Scientist: The target is an ABM domain-containing protein from Rhodobacterales: MTQQVAETVTFTLNAGVTPEQFITLSQASEGFVRSNPGFVFRRLSCGSDGSWTDTVIWKDMQTALEVADSFGKQDFAPALMAAIAPDSVSIRHETILWTLAPN

The starting antibody Fv, numbered sequentially along each chain, is: VH: QVQLVQSGAEVKKPGASVKVSCKASGYTFTDYYMNWVRQAPRQGLEWMGMILPSNGKTRYAQKFKDRVTMTRDTSTSTVYMELSSLRSEDTAVYYCARSGPFKLFGNALMYWGQGTLVTVSS VL: DIVMTQTPLSLSVTPGQPASISCRSSESLDISDGLAYLYWYLHKPGQPPQLLIYLVSYRYSGVPDRFSGSGSGTDFTLKISRVEAEDVGVYYCMQSHDYPYTFGGGTKVEIK

Predicted structure:
Amino acid sequence: MTQQVAETVTFTLNAGVTPEQFITLSQASEGFVRSNPGFVFRRLSCGSDGSWTDTVIWKDMQTALEVADSFGKQDFAPALMAAIAPDSVSIRHETILWTLAPN
Amino acid sequence: QVQLVQSGAEVKKPGASVKVSCKASGYTFTDYYMNWVRQAPRQGLEWMGMILPSNGKTRYAQKFKDRVTMTRDTSTSTVYMELSSLRSEDTAVYYCARSGPFKLFGNALMYWGQGTLVTVSS
Amino acid sequence: DIVMTQTPLSLSVTPGQPASISCRSSESLDISDGLAYLYWYLHKPGQPPQLLIYLVSYRYSGVPDRFSGSGSGTDFTLKISRVEAEDVGVYYCMQSHDYPYTFGGGTKVEIK
């Protein structure tokens, strides 16, 4: 039985990058993510401590890992990665075991 | 804190194989490519290949493709590089080096092990 | 394979003076405006190599601002605005544009 996967990426921004600039850079990836038939959901958030979280839900683990492996190859990735502090990046892939959403 | 600790120095005869280990700590082992880079005496740095521990996927430099095998053990957070059919020109210091997750940052090599000297002598 | 050519092969620098190292690739490394898969490493005596600069011009965490990178296409430069004793070692450029990843031949920096 194939279970959905949560991909959680946490990071901080390099000095001089504003939240507005980073949101614009992140939105450049919309087409790549949206066009994958295994894409389910995405959100980008920032904590009061300046820590950012990008969460994406994929239909299965194989899709999540394949997309993660190819993301850095996309034409939007270098500008996005130049905005992120590289030693701050953490990525996790977790099987979703239970979900609750409004009707 | 990220640490990469490699196995000790090795002396081998031509035609033998060597297997160097790289034990990782301080991060999520499975989600970051591990690279191997070597430096022969009085030479520059040479990239040999890489492995993604989550699925064991590898990429080898063509020069080494027929002689190198990279593997991992996720239970011990350890990557291995095995080089077979050794020659005197394989005498070098071998480094493991971790890049960003899943080739992020163009595979910049951010953390390096201490190096393992492999000497091949007849 | 992309060939990376560094010049000079060695530099002998008076402390406090600037240094400049050139790296030329056999193919363009460009990705987008001002970004390329080009990195600089320092290999100090007795230590493993360390990352200085990623994506042409971005300093890695903890790298002093006297180090700066620039360039595009096939021509890249690392500058040290004022060389200090701890900057001694061999500097390497690297590309990750294509497999295999390749390094320049290195530039040895010494204090005179």
């Amino acid at each position: 039985m194939t279970q959905q996967v949560a991909e959680t990426v946490t990071f901080t921004l390099n000095a001089g990058v504003t939240p507005e600039q980073f949101i614009t850079l992140s939105q450049a990836s919309e087409g790549f993510v949206r066009s994958n038939p295994g894409f389910v959901f995405r959100r980008l958030s920032c904590g009061s401590d300046g820590s950012w979280t990008d969460t994406v839900i994929w239909k299965d683990m194989q899709t999540a890992l394949e997309v993660a492996d190819s993301f850095g190859k996309q034409d939007f990735a270098p500008a996005l990665m130049a905005a992120i502090a590289p030693d701050s990046v953490s990525i996790r892939h977790e099987t979703i075991l239970w979900t609750l959403a409004p009707n | 804190q990220v640490q990469l600790v490699q196995s000790g120095a090795e002396v081998k005869k031509p035609g033998a194989s060597v297997k160097v280990s790289c034990k990782a700590s301080g991060y999520t082992f499975t989600d970051y490519y591990m690279n191997w880079v070597r430096q022969a005496p009085r030479q520059g740095l040479e990239w040999m290949g890489m492995i993604l521990p989550s699925n064991g996927k590898t990429r080898y430099a063509q020069k080494f493709k027929d002689r190198v095998t990279m593997t991992r053990d996720t239970s011990t957070s350890t990557v291995y590089m095995e080089l077979s059919s050794l020659r005197s020109e394989d005498t070098a210091v071998y480094y493991c080096a971790r890049s960003g997750p899943f080739k992020l940052f163009g595979n910049a090599l951010m953390y390096w092990g201490q190096g393992t000297l492999v000497t091949v002598s007849s | 394979d992309i060939v990376m050519t560094q010049t000079p092969l060695s530099l002998s620098v008076t402390p406090g003076q600037p240094a400049s190292i050139s790296c030329r690739s056999s193919e363009s490394l460009d990705i987008s405006d001002g970004l390329a898969y080009l990195y600089w490493y320092l290999h100090k005596p007795g230590q493993p190599p360390q990352l200085l600069i990623y994506l042409v011009s971005y300093r890695y965490s903890g790298v002093p601002d006297r180090f700066s990178g620039s360039g595009s296409g096939t021509d890249f430069t690392l500058k040290i605005s004022r060389v200090e004793a701890e900057d001694v070692g061999v500097y390497y450029c690297m590309q990750s544009h294509d497999y295999p990843y390749t390094f320049g031949g290195g530039t040895k920096v010494e204090i005179k």

Colleague: All structures and outcomes here are computed predictions, untested by experiment.

Scientist: What happens with VH F105V and VL Y37H? The phenylalanine lies against target M81, I84, P86 and V89, and the tyrosine hydrogen-bonds to the backbone of target G72.

Colleague: The mutant is predicted to bind worse, so the start remains the working design. No reliable pose emerges, but valine may be too small for that hydrophobic patch, and histidine too short for the bond.

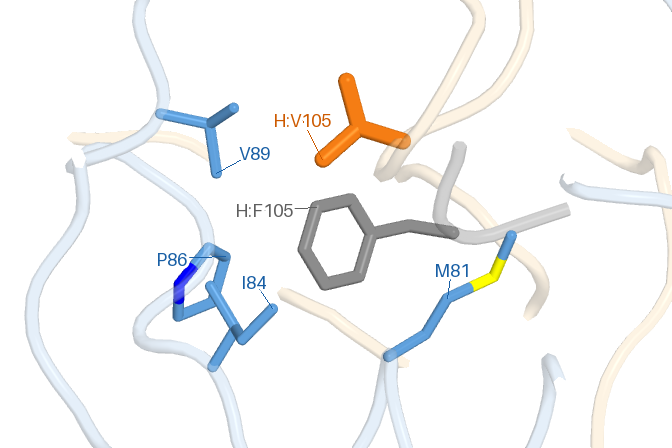
VH F105V beside target M81, I84, P86 and V89, with the old side chain gray, the new one orange and target residues blue. In every panel, a dashed line is a polar contact in that particular model; the text goes by what most predictions agree on, which may be fewer bonds.

Scientist: And VH F105I at the same patch, with VL L35W, where leucine touches target P78 and A79?

Colleague: That is a poorer predicted binder and is dropped. Its placement is uncertain, so either the lost phenyl ring or the bulky tryptophan could be responsible.

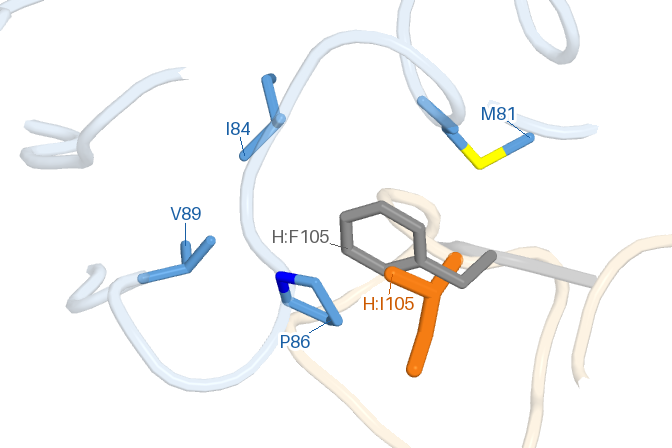
VH F105I with target M81, I84, P86 and V89.

Scientist: Suppose that leucine takes VL L35Y, alongside VH S54N, where serine grazes target L65.

Colleague: This mutant is predicted to bind better and becomes the working design. The tyrosine keeps target P78 and A79 and adds A82, while the asparagine settles against target L65. Both cover more helical surface, which probably helps, though their shares can't be separated.

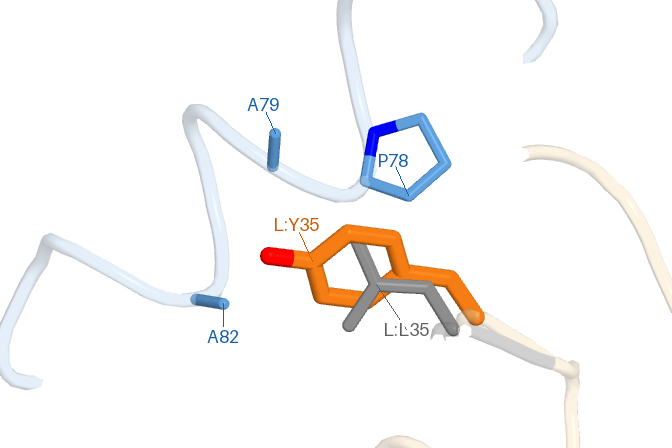
VL L35Y with target P78, A79 and A82.

Scientist: What about VH P101S and VH M110L? The proline contacts target V89 and I91, the methionine target P86.

Colleague: They give a far better predicted binder, and both carry forward. Serine keeps only target V89, and leucine still meets target P86. Elsewhere, VH K103 gains a salt bridge to target E7, VH D31 packs against target I91 and VH F102 against target D69, although hydrogen bonds to target H93 and I91 disappear. The benefit may come from CDR-H3 resettling.

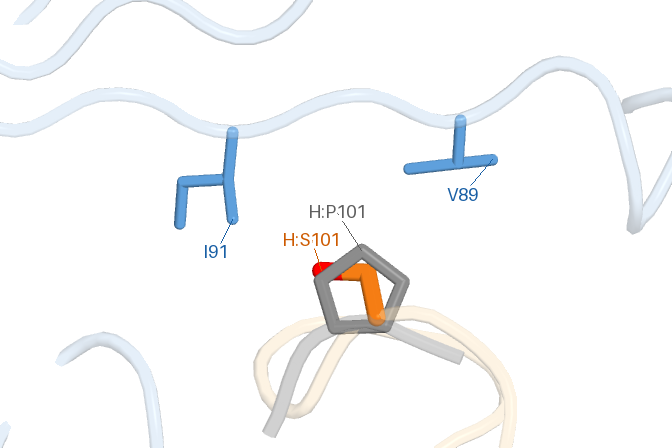
VH P101S with target V89 and I91.

Scientist: Next is VH L104W with VH F105E. The leucine rests on target F71, A77 and M81, and the phenylalanine on its hydrophobic patch.

Colleague: The pair is predicted to bind far worse, and the working design stands. There is no dependable pose. Burying glutamate's charge among nonpolar residues is probably costly, and tryptophan may crowd its site.

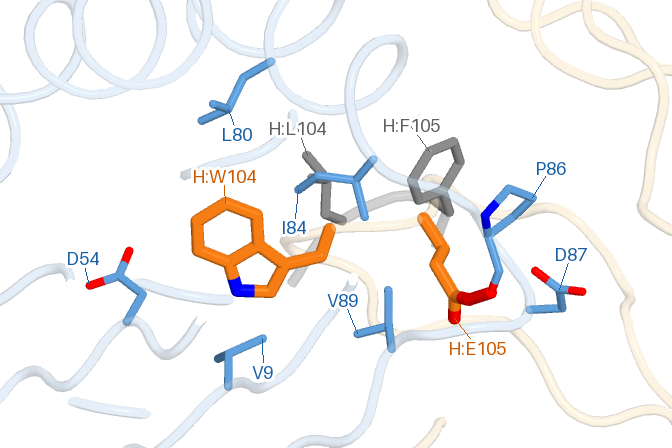
VH L104W and F105E with target V9, D54, L80, I84, P86, D87 and V89.

Scientist: How do VL L55V and VL Y58L fare? Both old residues touch target A82, and the leucine also reaches target M81.

Colleague: They make a much poorer predicted binder, so neither stays. Each new side chain only skims target M81, and VH Y32 and Y33 lose their hydrogen bonds to target V89 and D69. Trimming CDR-L2 may remove support that positions the whole Fv.

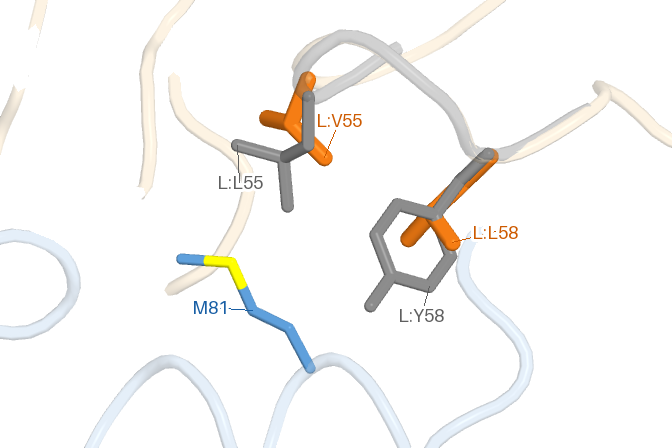
VL L55V and Y58L near target M81, with the old binder overlaid on the new pose.

Scientist: Now VL L55V comes with VH L104D and VL S32D. Both leucines contact target M81, and the serine hydrogen-bonds to the backbone of target D75.

Colleague: This one is predicted to bind far worse and is set aside. Its contacts can't be assigned with confidence. Plausibly, one aspartate puts charge on a hydrophobic surface while the other is repelled by target D75.

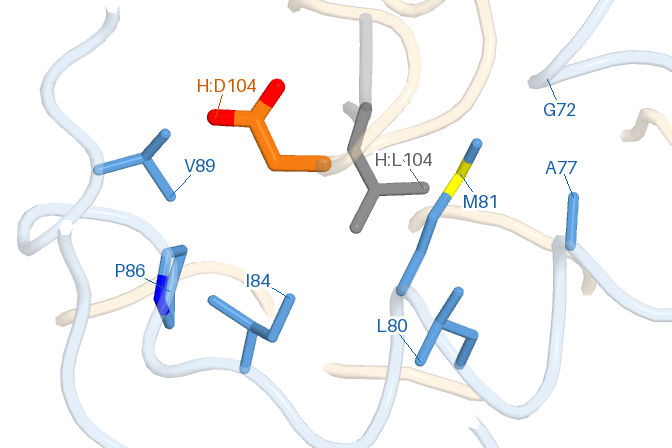
VH L104D with target G72, A77, L80, M81, I84, P86 and V89.

Scientist: What of VH S101P, F102G and A108M? Serine touches target V89, phenylalanine lies on target A68, D69, I91 and H93, and alanine has no consistent partner.

Colleague: The result is a better predicted binder and the new working design. The restored proline keeps target V89, glycine hardly reaches target I91, and methionine picks up target P86. VH K103 gains a backbone-to-backbone hydrogen bond with target A68, and VH Y33 and L52 pack against target D69 and L65, though hydrogen bonds to target V89 and N14 go. Glycine may let the loop lie closer, but no mutant isolates that edit.

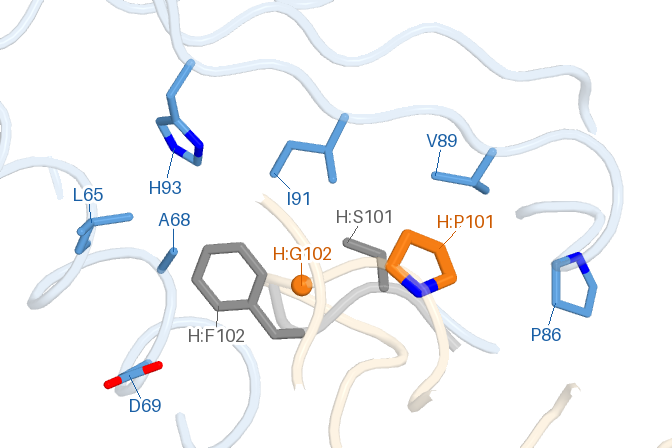
VH F102G and S101P with target L65, A68, D69, P86, V89, I91 and H93.

Scientist: Consider VH N54L, VH F105R and VL Y37M. Asparagine touches target L65, phenylalanine fills its patch, and tyrosine now leans on target M81 besides bonding to G72.

Colleague: That mutant is predicted to bind far worse and isn't kept. Leucine reaches target M61 as well as L65, but arginine finds no stable contact and methionine merely brushes target G72 and P78. Losing both aromatic residues probably outweighs the added packing.

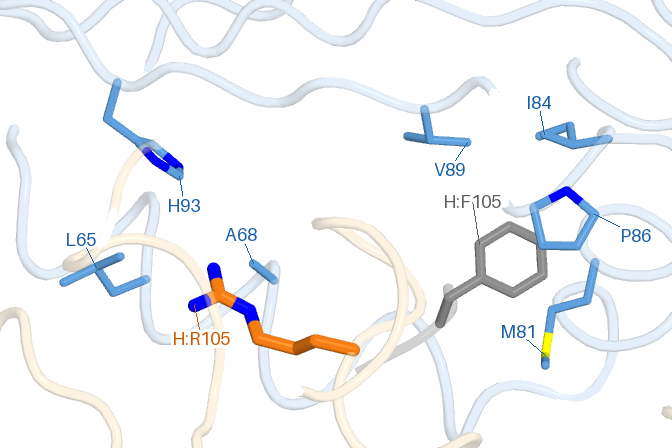
VH F105R with target L65, A68, M81, I84, P86, V89 and H93.

Scientist: And if those same aromatic residues become VH F105I and VL Y37G?

Colleague: We get a poorer predicted binder, leaving the working design unchanged. Isoleucine holds target P86 and V89 but gives up M81 and I84, and glycine makes no lasting contact. This suggests that reach matters as well as hydrophobicity.

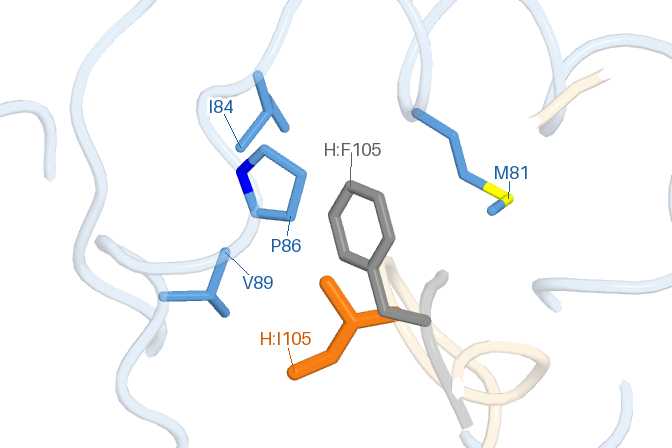
VH F105I among target M81, I84, P86 and V89.

Scientist: What do VH N107F and VL S32Y do? Asparagine is only just in contact with target M81, while serine sits against target D75 and bonds to its backbone.

Colleague: The mutant is predicted to bind about as well, so the working design stays. Phenylalanine meets target G72 and K73, and tyrosine spreads over target Q74, D75 and P78 without the hydrogen bond. The new packing may simply offset that loss.

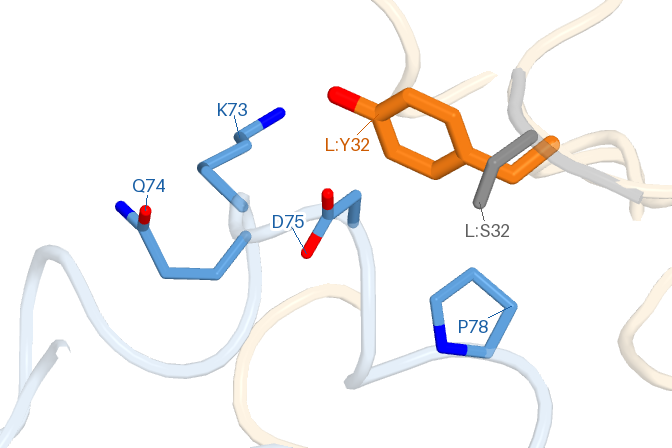
VL S32Y with target K73, Q74, D75 and P78.

Scientist: Take VH K103Y with VH M108L. Lysine forms the salt bridge to target E7, lies along A68, F71 and I91, and bonds backbone to backbone with A68 and G72. Methionine touches target P86.

Colleague: It is predicted to bind worse, and both edits are discarded. Tyrosine contacts target E7, V9, F71 and I91 and keeps the G72 bond, but loses the salt bridge and the A68 bond. Leucine scarcely reaches target P86. The long, flexible originals seem to fit better, with lysine also supplying a complementary charge.

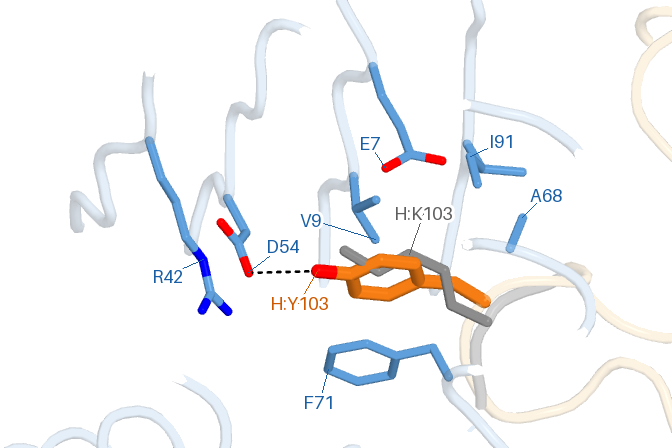
VH K103Y with target E7, V9, R42, D54, A68, F71 and I91.

Scientist: How about VH P101V, where proline meets target V89, and VL Y37M, where tyrosine engages target G72 and M81?

Colleague: A poorer predicted binder results, and it isn't adopted. Valine extends across target V89, S90 and I91. Methionine keeps target M81 but has no hydroxyl for G72, and VH M108 leaves target P86. The missing bond or a less rigid loop could explain the drop.

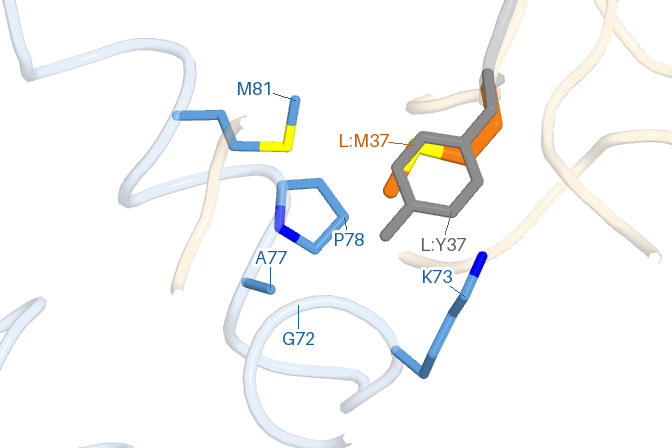
VL Y37M with target G72, K73, A77, P78 and M81.

Scientist: Then VH L104G and VL Y35V? Leucine now sits among target F71, A77, L80 and M81, and tyrosine covers target P78, A79 and A82.

Colleague: These are predicted to bind far worse together, so the working design holds. Glycine has only glancing contacts, and valine retains just target P78. VH K103 also loses packing on target E7 and A68 and its G72 bond, so emptying the leucine's site may unsettle its neighbor.

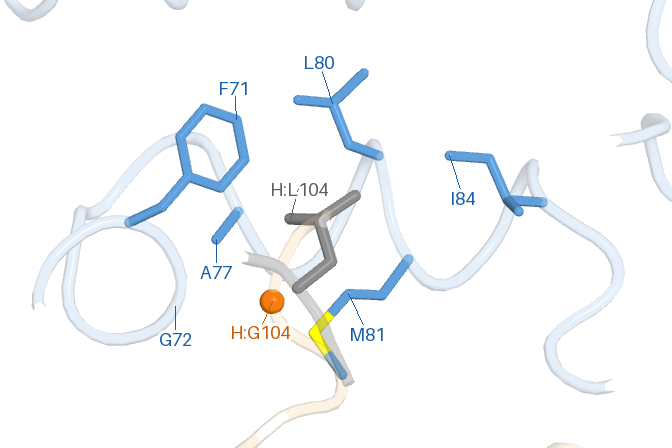
VH L104G with target F71, G72, A77, L80, M81 and I84.

Scientist: What comes of VH N54V and VL Y37Q, replacing the asparagine on target L65 and the tyrosine on target G72 and M81?

Colleague: The mutant is a poorer predicted binder and goes no further. Valine preserves the target L65 contact, but glutamine only grazes target G72, P78 and M81. Although it can donate a hydrogen bond, it apparently lacks the ring's reach and packing surface.

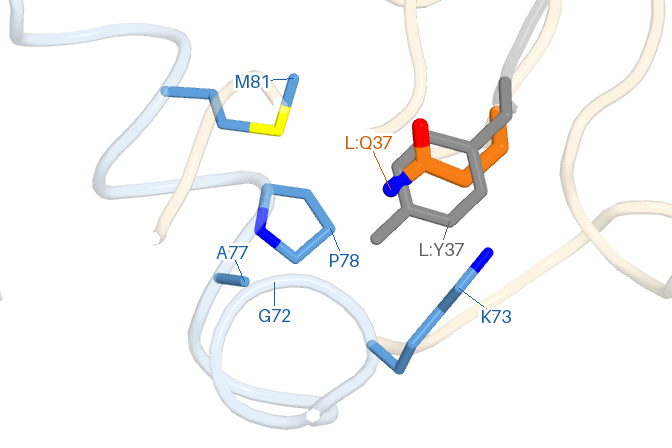
VL Y37Q with target G72, K73, A77, P78 and M81.

Scientist: And VH N54P with VL Y37L, at those same contacts?

Colleague: That combination is predicted to bind worse and isn't retained. Proline stays on target L65 and leucine on target M81, but the bond to target G72 is gone, as is the one from VH K103 to target A68. The missing hydroxyl may matter, though proline could also distort CDR-H2.

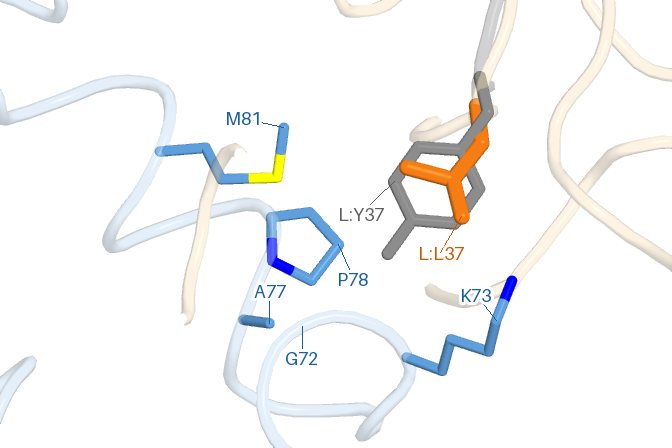
VL Y37L with target G72, K73, A77, P78 and M81.

Scientist: What about VL S32T and VL Y54R? Serine bonds to the backbone of target D75, and the framework tyrosine rests on target P86.

Colleague: They yield a far poorer predicted binder, and the working design is unchanged. With no trustworthy pose, the cause is unclear. Arginine may suit proline's nonpolar ring badly, or threonine's methyl group may disturb the hydrogen bond.

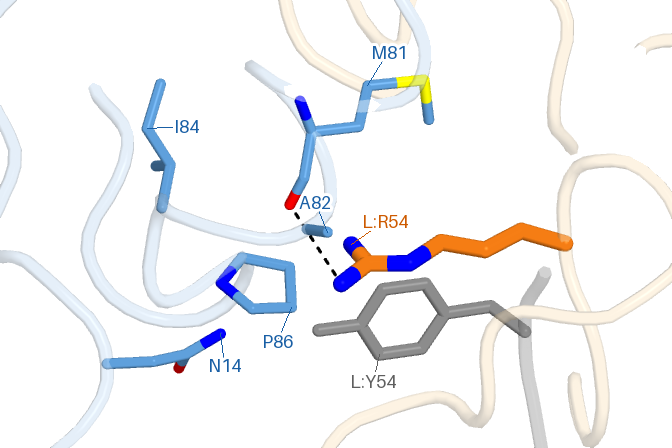
VL Y54R with target N14, M81, A82, I84 and P86.

Scientist: Which design comes out best overall?

Colleague: The working design carrying VH S54N, F102G, A108M and M110L with VL L35Y, and with VH P101 back in place. It is predicted to bind far better than the start, with a confidently modelled interface. Its sequence is: VH: QVQLVQSGAEVKKPGASVKVSCKASGYTFTDYYMNWVRQAPRQGLEWMGMILPNNGKTRYAQKFKDRVTMTRDTSTSTVYMELSSLRSEDTAVYYCARSGPGKLFGNMLLYWGQGTLVTVSS VL: DIVMTQTPLSLSVTPGQPASISCRSSESLDISDGYAYLYWYLHKPGQPPQLLIYLVSYRYSGVPDRFSGSGSGTDFTLKISRVEAEDVGVYYCMQSHDYPYTFGGGTKVEIK

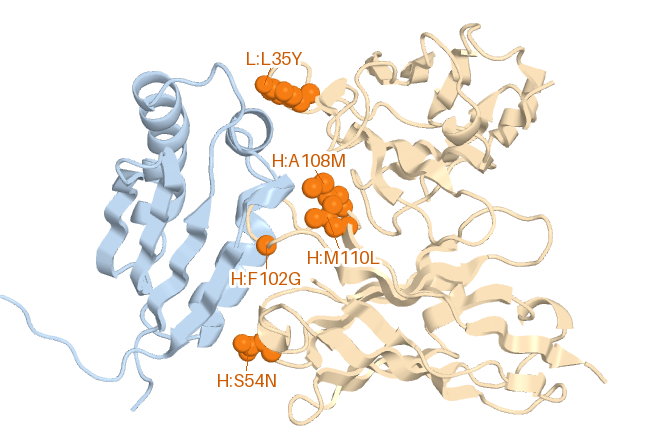
The whole final complex, with the target pale blue, the binder pale orange and side chains that differ from the start as orange spheres.

Scientist: So what does this target want from a binder?

Colleague: The predictions favor a hydrophobic center, with VH L104 against target F71, A77, L80 and M81, and the ring of VH F105 across target M81, I84, P86 and V89. Beside it, they favor the positive VH K103, pairing with target E7 while its backbone bonds to target A68 and G72. Glycine at VH 102, methionine at VH 108 and leucine at VH 110 belong to the preferred loop, and VH N54 covers target L65.

On VL, they favor tyrosines: Y37 for target G72 and M81, Y35 for target P78, A79 and A82, Y58 for target A82, and Y54 for target P86. VL L55 adds nonpolar packing against target P78 and M81.

Because the edits came in groups, these individual roles are inferences. Still, the predictions argue against charged or smaller residues at VH 104 and 105, replacing VL Y37, and trimming CDR-L2. Extra packing is no sure gain when it costs a hydrogen bond or the salt bridge.